Mutating a nanobody against 4-vinyl reductase 4VR

The target is 4-vinyl reductase 4VR from Methanotorris formicicus: MSYIAIKKIKEKGSEITLYEIGYEFGKFLKPKNIRELKTFFRKNNLGILEIESRKPFILKVRECAMCGGLEINEPICYFDAGLLAGALECILNKTVVVDEIKCMGQGYDACYFKIGVVNNNPTISEY

The starting nanobody is: EVQLVESGGGLVQPGGSLRLSCAASGFTVYRYFMAWFRQAPGKEREGVSGIVSHKGSTYYADSVKGRFTISSDNAKNTVYLQMNSLRPEDTAVYYCARYSAEGTITLSPEAFGYWGKGTLVTVSS

Computed backbone of the complex, before any changes:
């Protein structure tokens, strides 16, 4: 699996390239639900994917294989973020953006990913 | 650390065109929902257009559809708003913003946590 294969070459590389590779891979997986995605993470040693919160929508990855053991001052799990975006778009049938807000490489207990789901008609506030 | 700097505003006659730029730093626009808002004197800030660059998805308020085009240049980490067929009612301070709220993304100011200082566009004879 390309994600696992590149985790040992953790460099401050192209953020865009890693996110895009992850995104296309997540779309390729075509999971039907989050349970299938959790199973994929577990079986491929990517970490333990959990729903941290539904409002706000936050997923977390415990024991993240990408950034474990690093000492950094910012989130770096761009491949995971892309993978979650691509996979969640398949599950939700909506455009998804993913932002890593906390990373194990920074010293947190897990990697935390904030999920934004774009409204099909985002032009007006529903006040 | 996150900074958004708008430019390209100015005075233009009705029917004219302007191109606004939003140079971003501290993050990569590619994977965020980016948007343009505007605020006319005495009015509330309103959503104009939005973009998700990695997917190429674009969104527009009904009042600007067909006249305005949002785009991005990932190499320059910059978002653009091409404004054509400008009207006096387009007169406003235009703001670039990055989505930061939870859940469903809408073109509502409350959903955005990062803003530029704005650039003034005046459409007048």
């Amino acid at each position: 699996m390309s994600y696992i294969a590149i985790k040992k070459i953790k460099e401050k590389g192209s953020e865009i390239t890693l996110y895009e590779i992850g995104y296309e891979f997540g779309k390729f997986l075509k999971p039907k639900n989050i349970r299938e995605l959790k199973t994929f993470f577990r079986k491929n040693n990517l970490g333990i994917l959990e729903i941290e919160s539904r409002k706000p929508f936050i997923l977390k990855v415990r024991e993240c294989a990408m950034c474990g053991g690093l000492e950094i001052n910012e989130p770096i799990c761009y491949f995971d973020a892309g993978l979650l975006a691509g996979a969640l778009e398949c599950i939700l049938n909506k455009t998804v953006v993913v932002d890593e807000i906390k990373c194990m490489g920074q010293g947190y207990d897990a990697c935390y990913f904030k999920i934004g789901v774009v409204n099909n008609n985002p032009t007006i506030s529903e006040y | 650390e996150v900074q958004l700097v708008e430019s390209g505003g100015g005075l233009v006659q009705p029917g004219g065109s302007l191109r606004l730029s939003c140079a971003a730093s501290g993050f990569t626009v590619y994977r965020y929902f980016m948007a343009w808002f505007r605020q006319a004197p005495g009015k509330e800030r309103e959503g104009v257009s939005g973009i998700v660059s990695h997917k190429g998805s674009t969104y527009y308020a009904d009042s600007v559809k067909g006249r305005f085009t949002i785009s991005s240049d990932n190499a320059k980490n910059t978002v653009y708003l091409q404004m054509n067929s400008l009207r006096p009612e387009d007169t406003a301070v235009y703001y670039c913003a990055r989505y930061s709220a939870e859940g469903t993304i809408t073109l509502s100011p409350e959903a955005f946590g990062y803003w530029g200082k704005g650039t003034l566009v005046t459409v007048s004879s």

Every structure and binding outcome here comes from computation rather than experiment.

What would you expect K55→A, in the binder's CDR2, to do to the strength of binding, if anything?

Result: Probably strengthen it. K55 forms a salt bridge with target E89 and a hydrogen bond with T95, while alanine hardly reaches either. However, binder S57 now bonds to target T95, and binder H54 to the backbone of target V96. Removing the long lysine may let the loop settle better. This mutant becomes the template, the best design so far, on which further mutations are made.

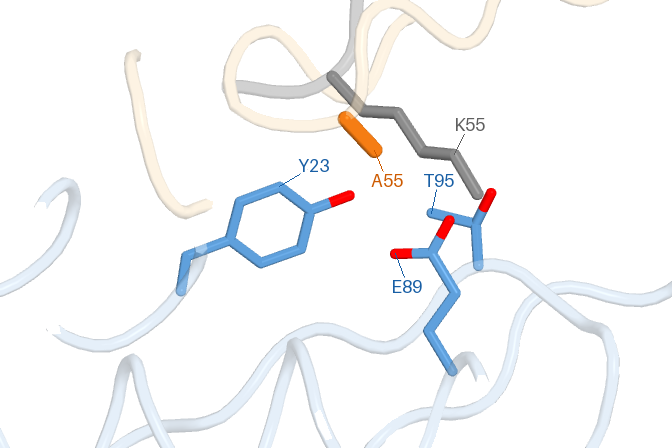
K55→A near target Y23, E89 and T95, with the old side chain gray, the new one orange and target residues blue. Each close-up shows one of several predicted models, with close polar atoms joined by dashes; a bond that most other predictions lack is treated as absent in the text.

Is predicted binding better after R31→S in CDR1, or not?

Result: It is predicted to be worse. Arginine forms salt bridges with target E15 and D99 and lies against Y19 and Y78. Serine keeps only the Y19 contact, and the loss of a positive partner for the acidic residues is the likely cost. The template keeps R31.

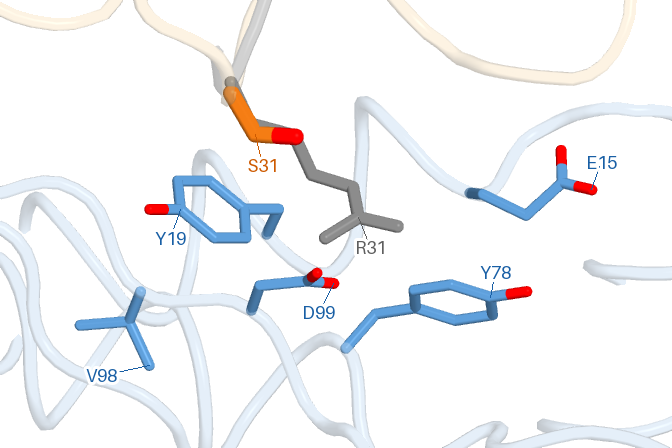
R31→S beside target E15, Y19, Y78 and D99.

Would you expect the CDR3 mutant E102→S to bind less or more avidly than the template?

Result: About equally avidly, by prediction. Both side chains touch target P56 and K114. Serine adds contact with target F57 and a hydrogen bond to its backbone, while binder L107 slips off target P122. These changes may offset each other, and E102 stays.

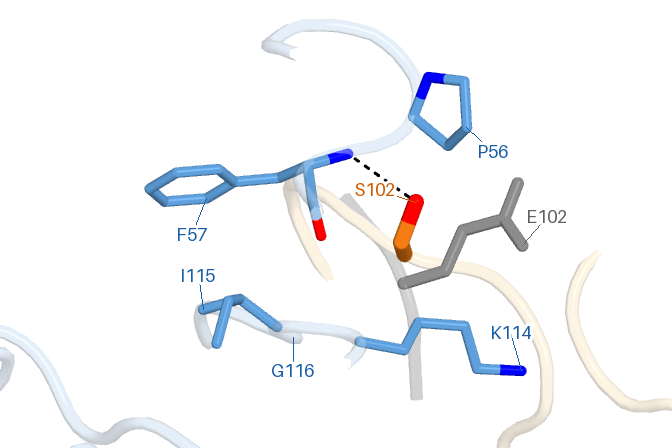
E102→S beside target P56, F57 and K114.

What, if anything, would you expect A101→L in CDR3 to do to binding?

Result: Probably nothing. Alanine only grazes target K114, whereas leucine rests against V97, D99 and K114. Next door, binder E102 loses its contact with target P56. A larger footprint for one residue need not improve the whole interface, and the template is unchanged.

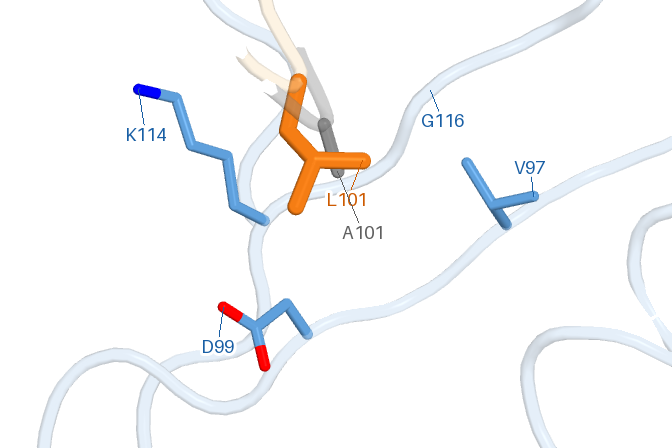
A101→L beside target V97, D99 and K114.

Does V52→P in CDR2 improve predicted binding, or not?

Result: No, the prediction is far worse. Valine sits against target T95 and V97. The proline mutant cannot be placed reliably on the target, so there are no new contacts to inspect. Proline restricts the backbone and removes an amide hydrogen, which could distort CDR2. V52 stays.

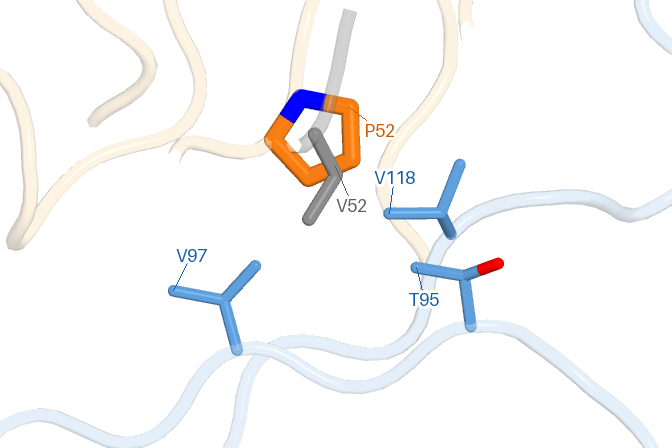
V52→P beside target T95, V97 and V118.

Is the CDR1 mutant Y30→E predicted to bind less or more avidly than the template?

Result: Far less avidly, in the model. Tyrosine covers target I16, Y19 and E20. Glutamate loses I16 and puts a negative charge close to E20, where repulsion is likely. Binder T28 also loses its hydrogen bond to target E15, and binder R31 its salt bridge to the same residue. The mutation is dropped.

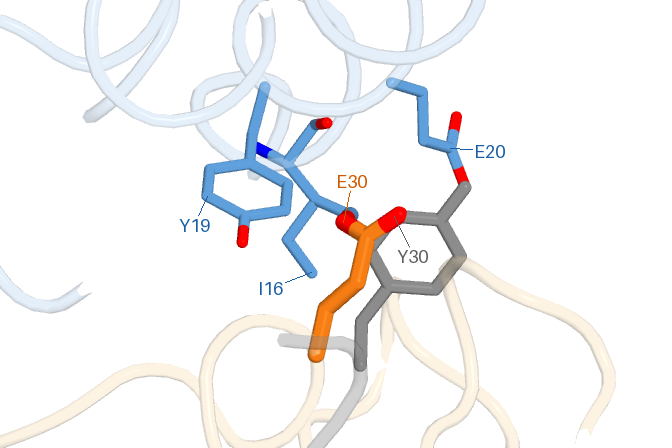
Y30→E beside target I16, Y19 and E20.

How would you expect H54→Y in CDR2 to affect the strength of binding?

Result: It probably strengthens it. Like histidine, tyrosine lies against the target's helical Y19 and Y23 and hydrogen-bonds to the backbone of V96. It gives up contact with target V97 but adds a hydrogen bond to Y19. An aromatic ring with a polar tip seems well suited to this mixed surface. Y54 joins A55 in the template.

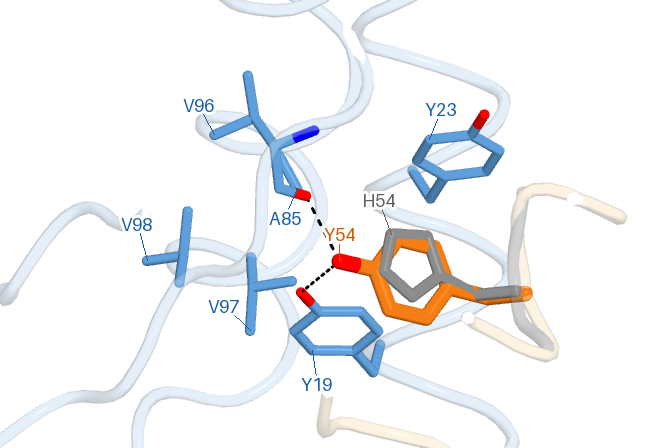
H54→Y beside target Y19, Y23 and V96.

With Y54 in place, is predicted binding better after A101→L, or not?

Result: No better; the prediction is about the same. Leucine again reaches target V97, D99 and K114, and binder E102 gains a salt bridge with K114. Against that, binder S100 and G103 lose backbone hydrogen bonds to target K114 and I115, and E102 leaves target P56. CDR3 appears to trade one grip for another, and the template is unchanged.

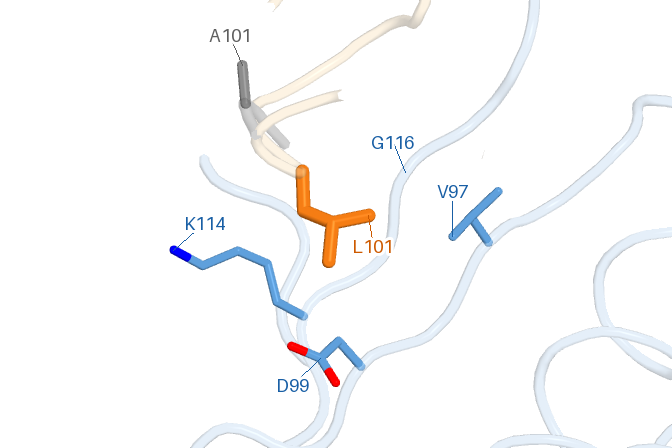
A101→L beside target V97, D99, K114 and G116.

Should we expect the CDR1 mutant T28→H to bind less or more avidly than the template?

Result: About equally avidly, as computed. Threonine hydrogen-bonds to target E15 and touches I16. Histidine touches both without that bond, while binder R31 gains a hydrogen bond to the backbone of target V98. The threonine's bond looks replaceable, but T28 stays.

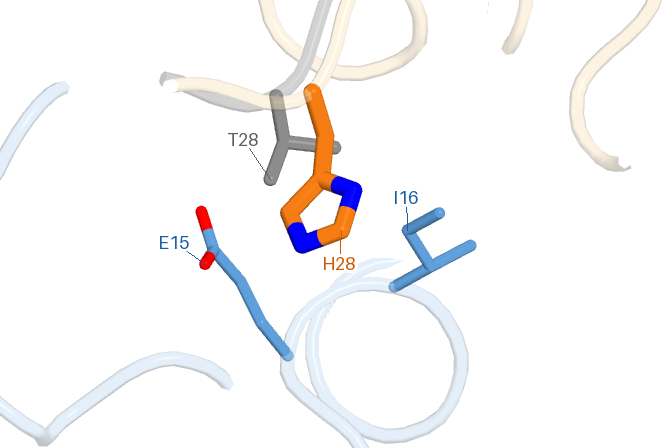
T28→H beside target E15 and I16.

What would you expect Y54→L in CDR2 to do to binding, if anything?

Result: Probably weaken it greatly. Leucine still meets target Y19 and Y23, and also touches E20, but its side chain cannot hydrogen-bond to Y19 or the V96 backbone. Both histidine and tyrosine make the V96 bond, which suggests that this site needs a ring with a polar group more than plain hydrophobic bulk. Y54 is kept.

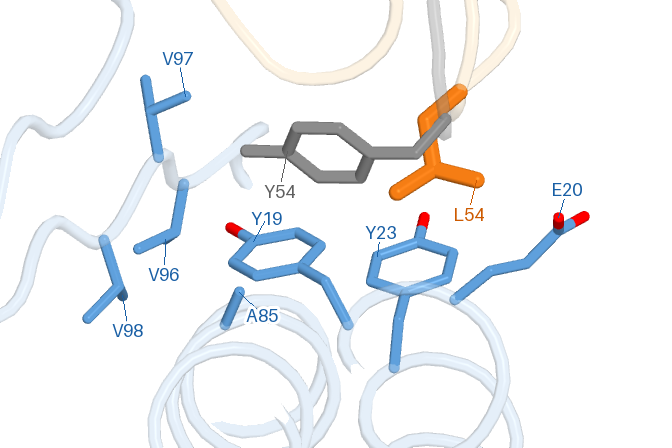
Y54→L beside target Y19, E20, Y23 and V96.

Is predicted binding better after R31→A/F33→I/S57→R, across CDR1 and CDR2, or not?

Result: It is predicted to be far worse, and no dependable complex emerges. In the template, R31 pairs with target E15 and D99, F33 touches target V118, and S57 hydrogen-bonds to target T95. Losing R31 plausibly contributes, given the serine mutant, but the blame cannot be divided. None of these mutations is kept.

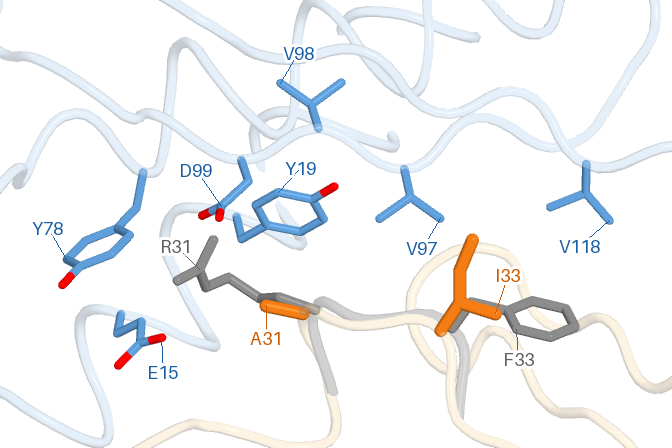
R31→A/F33→I, laid onto the template's pose, beside target E15, D99 and V118.

Would you predict that the CDR3 mutant L107→S binds less or more avidly than the template?

Result: Less avidly, by prediction. Leucine leans on P122 and T123 near the target's C terminus, while serine finds no lasting contact. A small polar side chain probably cannot replace that nonpolar packing, so L107 stays.

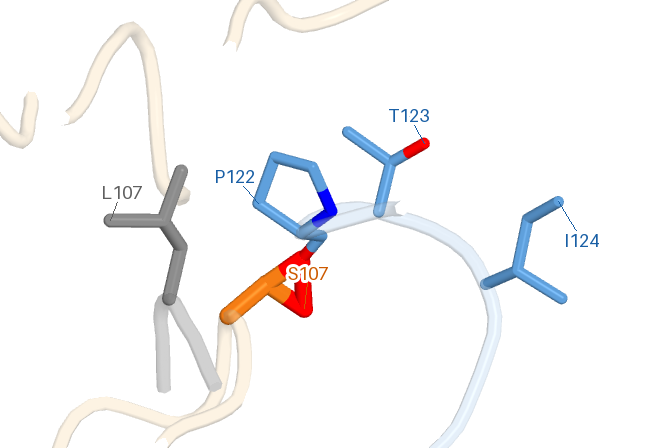
L107→S beside target P122, T123 and I124.

What effect on binding would you expect from Y30→Q/R31→I/T106→I, in CDR1 and CDR3?

Result: Probably a weakening. Glutamine keeps contact with target I16 and hydrogen-bonds to E20, and binder I106 settles against target N119, which threonine only brushes. Binder I31 retains target Y19 but loses Y78 and the salt bridges to E15 and D99. The missing charge is a likely cause, although this mutant does not isolate it. The template stands.

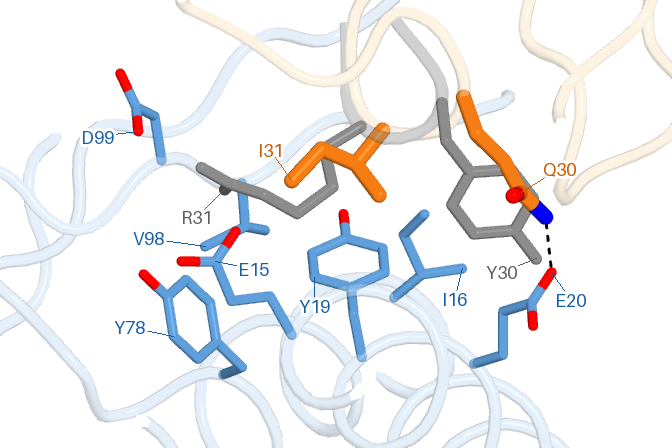
Y30→Q/R31→I beside target E15, I16, Y19, E20 and D99.

Does Y30→L/S100→W/G103→M, also in CDR1 and CDR3, improve predicted binding, or not?

Result: No, the prediction is worse. Binder L30 exchanges target I16 for Y19 while staying on E20. W100 scarcely reaches target K114 and lacks the backbone hydrogen bond that S100 makes there. M103 gains contact with target F57 and keeps the backbone bond to V117, but loses the one to I115. Bulkier residues may disturb the fit of CDR3, though no single mutation can be blamed. All are dropped.

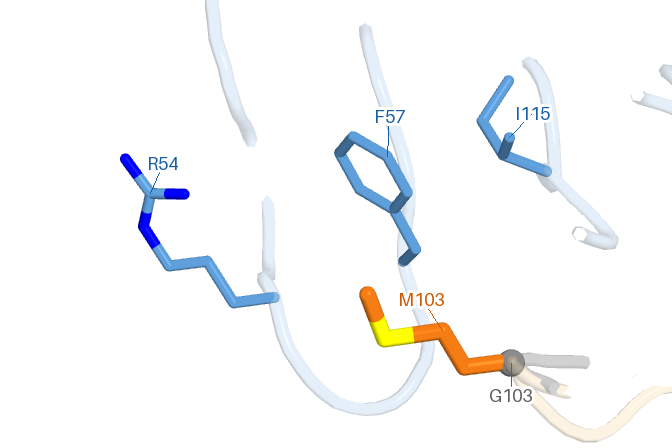
G103→M beside target R54, F57 and I115.

Is the CDR1 mutant R31→W expected to bind less or more avidly than the template?

Result: Far less avidly, in the prediction, which finds no trustworthy placement for it. Tryptophan cannot reproduce arginine's salt bridges to target E15 and D99, and its rigid rings may fit poorly beside Y19 and Y78. That could explain why the drop is larger than with serine. R31 stays.

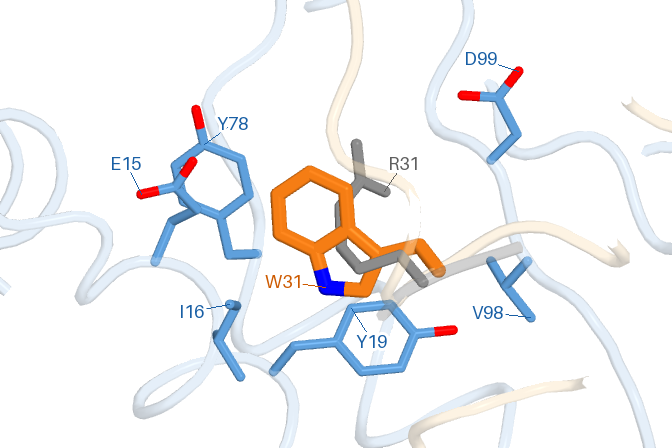
R31→W beside target E15, Y19, Y78 and D99.

What would you expect T28→Y in CDR1 to do to the strength of binding?

Result: Probably nothing. Like histidine, tyrosine lies against target E15 and I16 without threonine's hydrogen bond. Binder R31 gains a bond to the backbone of target V98 but loses packing against E15 and Y78. Position 28 seems to accept a ring without profiting from it, and T28 remains.

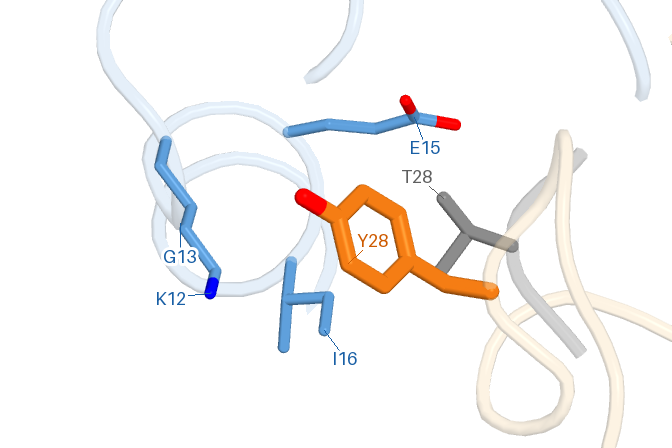
T28→Y beside target K12, E15 and I16.

Is predicted binding better after M34→I/Y99→A/A101→L, in CDR1 and CDR3, or not?

Result: Better, yes, as computed. Binder positions 34 and 99 make no stable target contact before or after. L101 now reaches target G116 as well as V97, D99 and K114, and binder E102 forms a salt bridge with K114. Binder S100 loses its bond to target K114, and binder V52 its contact with target V97.

A101→L alone gives that salt bridge on the same template without a predicted gain, so at least one of the other mutations matters. They may reshape the loops or make room for leucine, but the contacts do not settle this. All three enter the template.

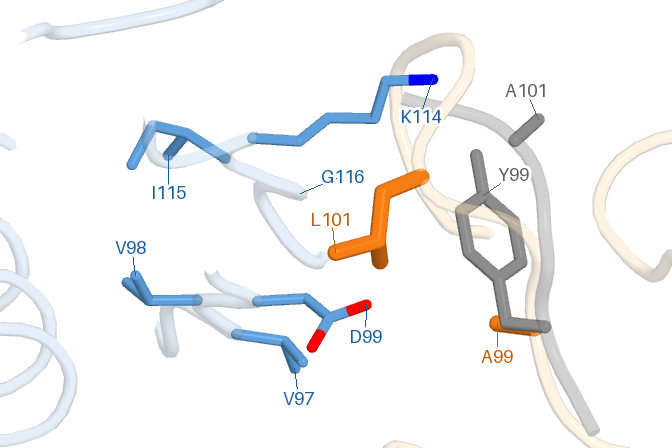
Y99→A/A101→L beside target V97, D99, K114 and G116.

Would you expect the CDR3 mutant T104→I to bind less or more avidly than this template?

Result: About equally avidly, in the model. Isoleucine keeps threonine's contact with target N119 and adds V117. Binder G103 gains a backbone hydrogen bond with target V117, but binder I105 loses touch with target V97. The exchange appears even, and T104 stays.

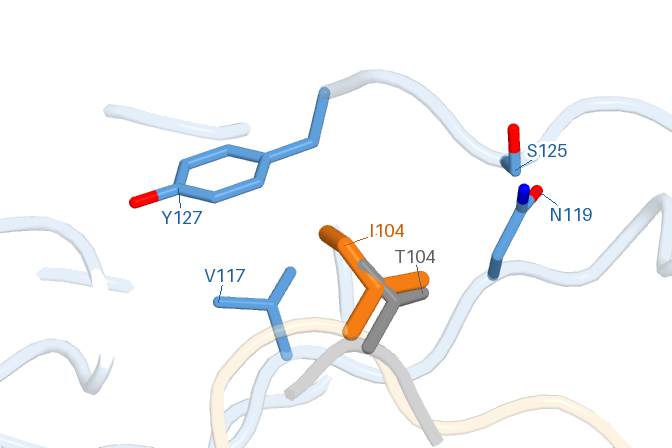
T104→I beside target V117 and N119.

The best design overall carries M34→I/H54→Y/K55→A/Y99→A/A101→L. Its interface is modelled with confidence, and it is predicted to bind far better than the starting nanobody.

Its sequence is: EVQLVESGGGLVQPGGSLRLSCAASGFTVYRYFIAWFRQAPGKEREGVSGIVSYAGSTYYADSVKGRFTISSDNAKNTVYLQMNSLRPEDTAVYYCARASLEGTITLSPEAFGYWGKGTLVTVSS

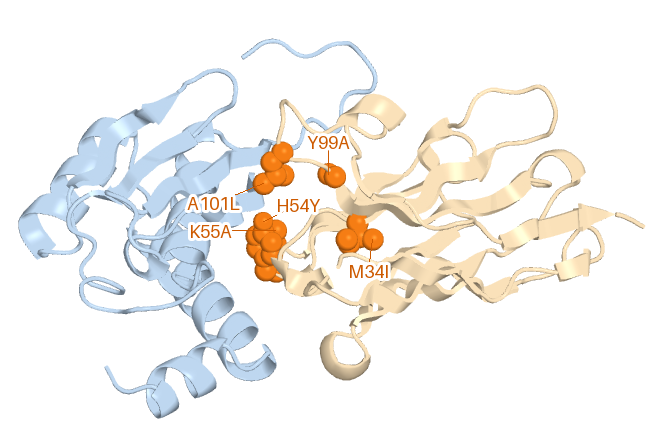
The final complex, with the target pale blue, the binder pale orange and the side chains that differ from the start as orange spheres.

Against this target, the predictions favor arginine at binder position 31, bridging target E15 and D99, and tyrosine at 54, combining packing against target Y19 and Y23 with hydrogen bonds to Y19 and the V96 backbone. Around these anchors, they favor keeping binder Y30 against target I16 and E20 and binder V52 against target T95, and they prefer a small alanine to lysine at 55.

In CDR3, they favor leucine at 101 against the target's strands, with a gain seen only alongside binder I34 and A99. Binder I105, never mutated, pairs its backbone with target V117 and N119. Leucine is preferred to serine at 107, although it is not among the final model's steady contacts. Binder positions 28, 102 and 104 tolerate the substitutions tried.

The predictions argue against replacing binder R31, placing an acid at 30 beside target E20, putting proline at 52, or giving position 54 a purely aliphatic side chain. Bulk at 100 and 103 is suspect, though tested only in combination. Above all, they favor judging each new contact together with what its neighbors give up.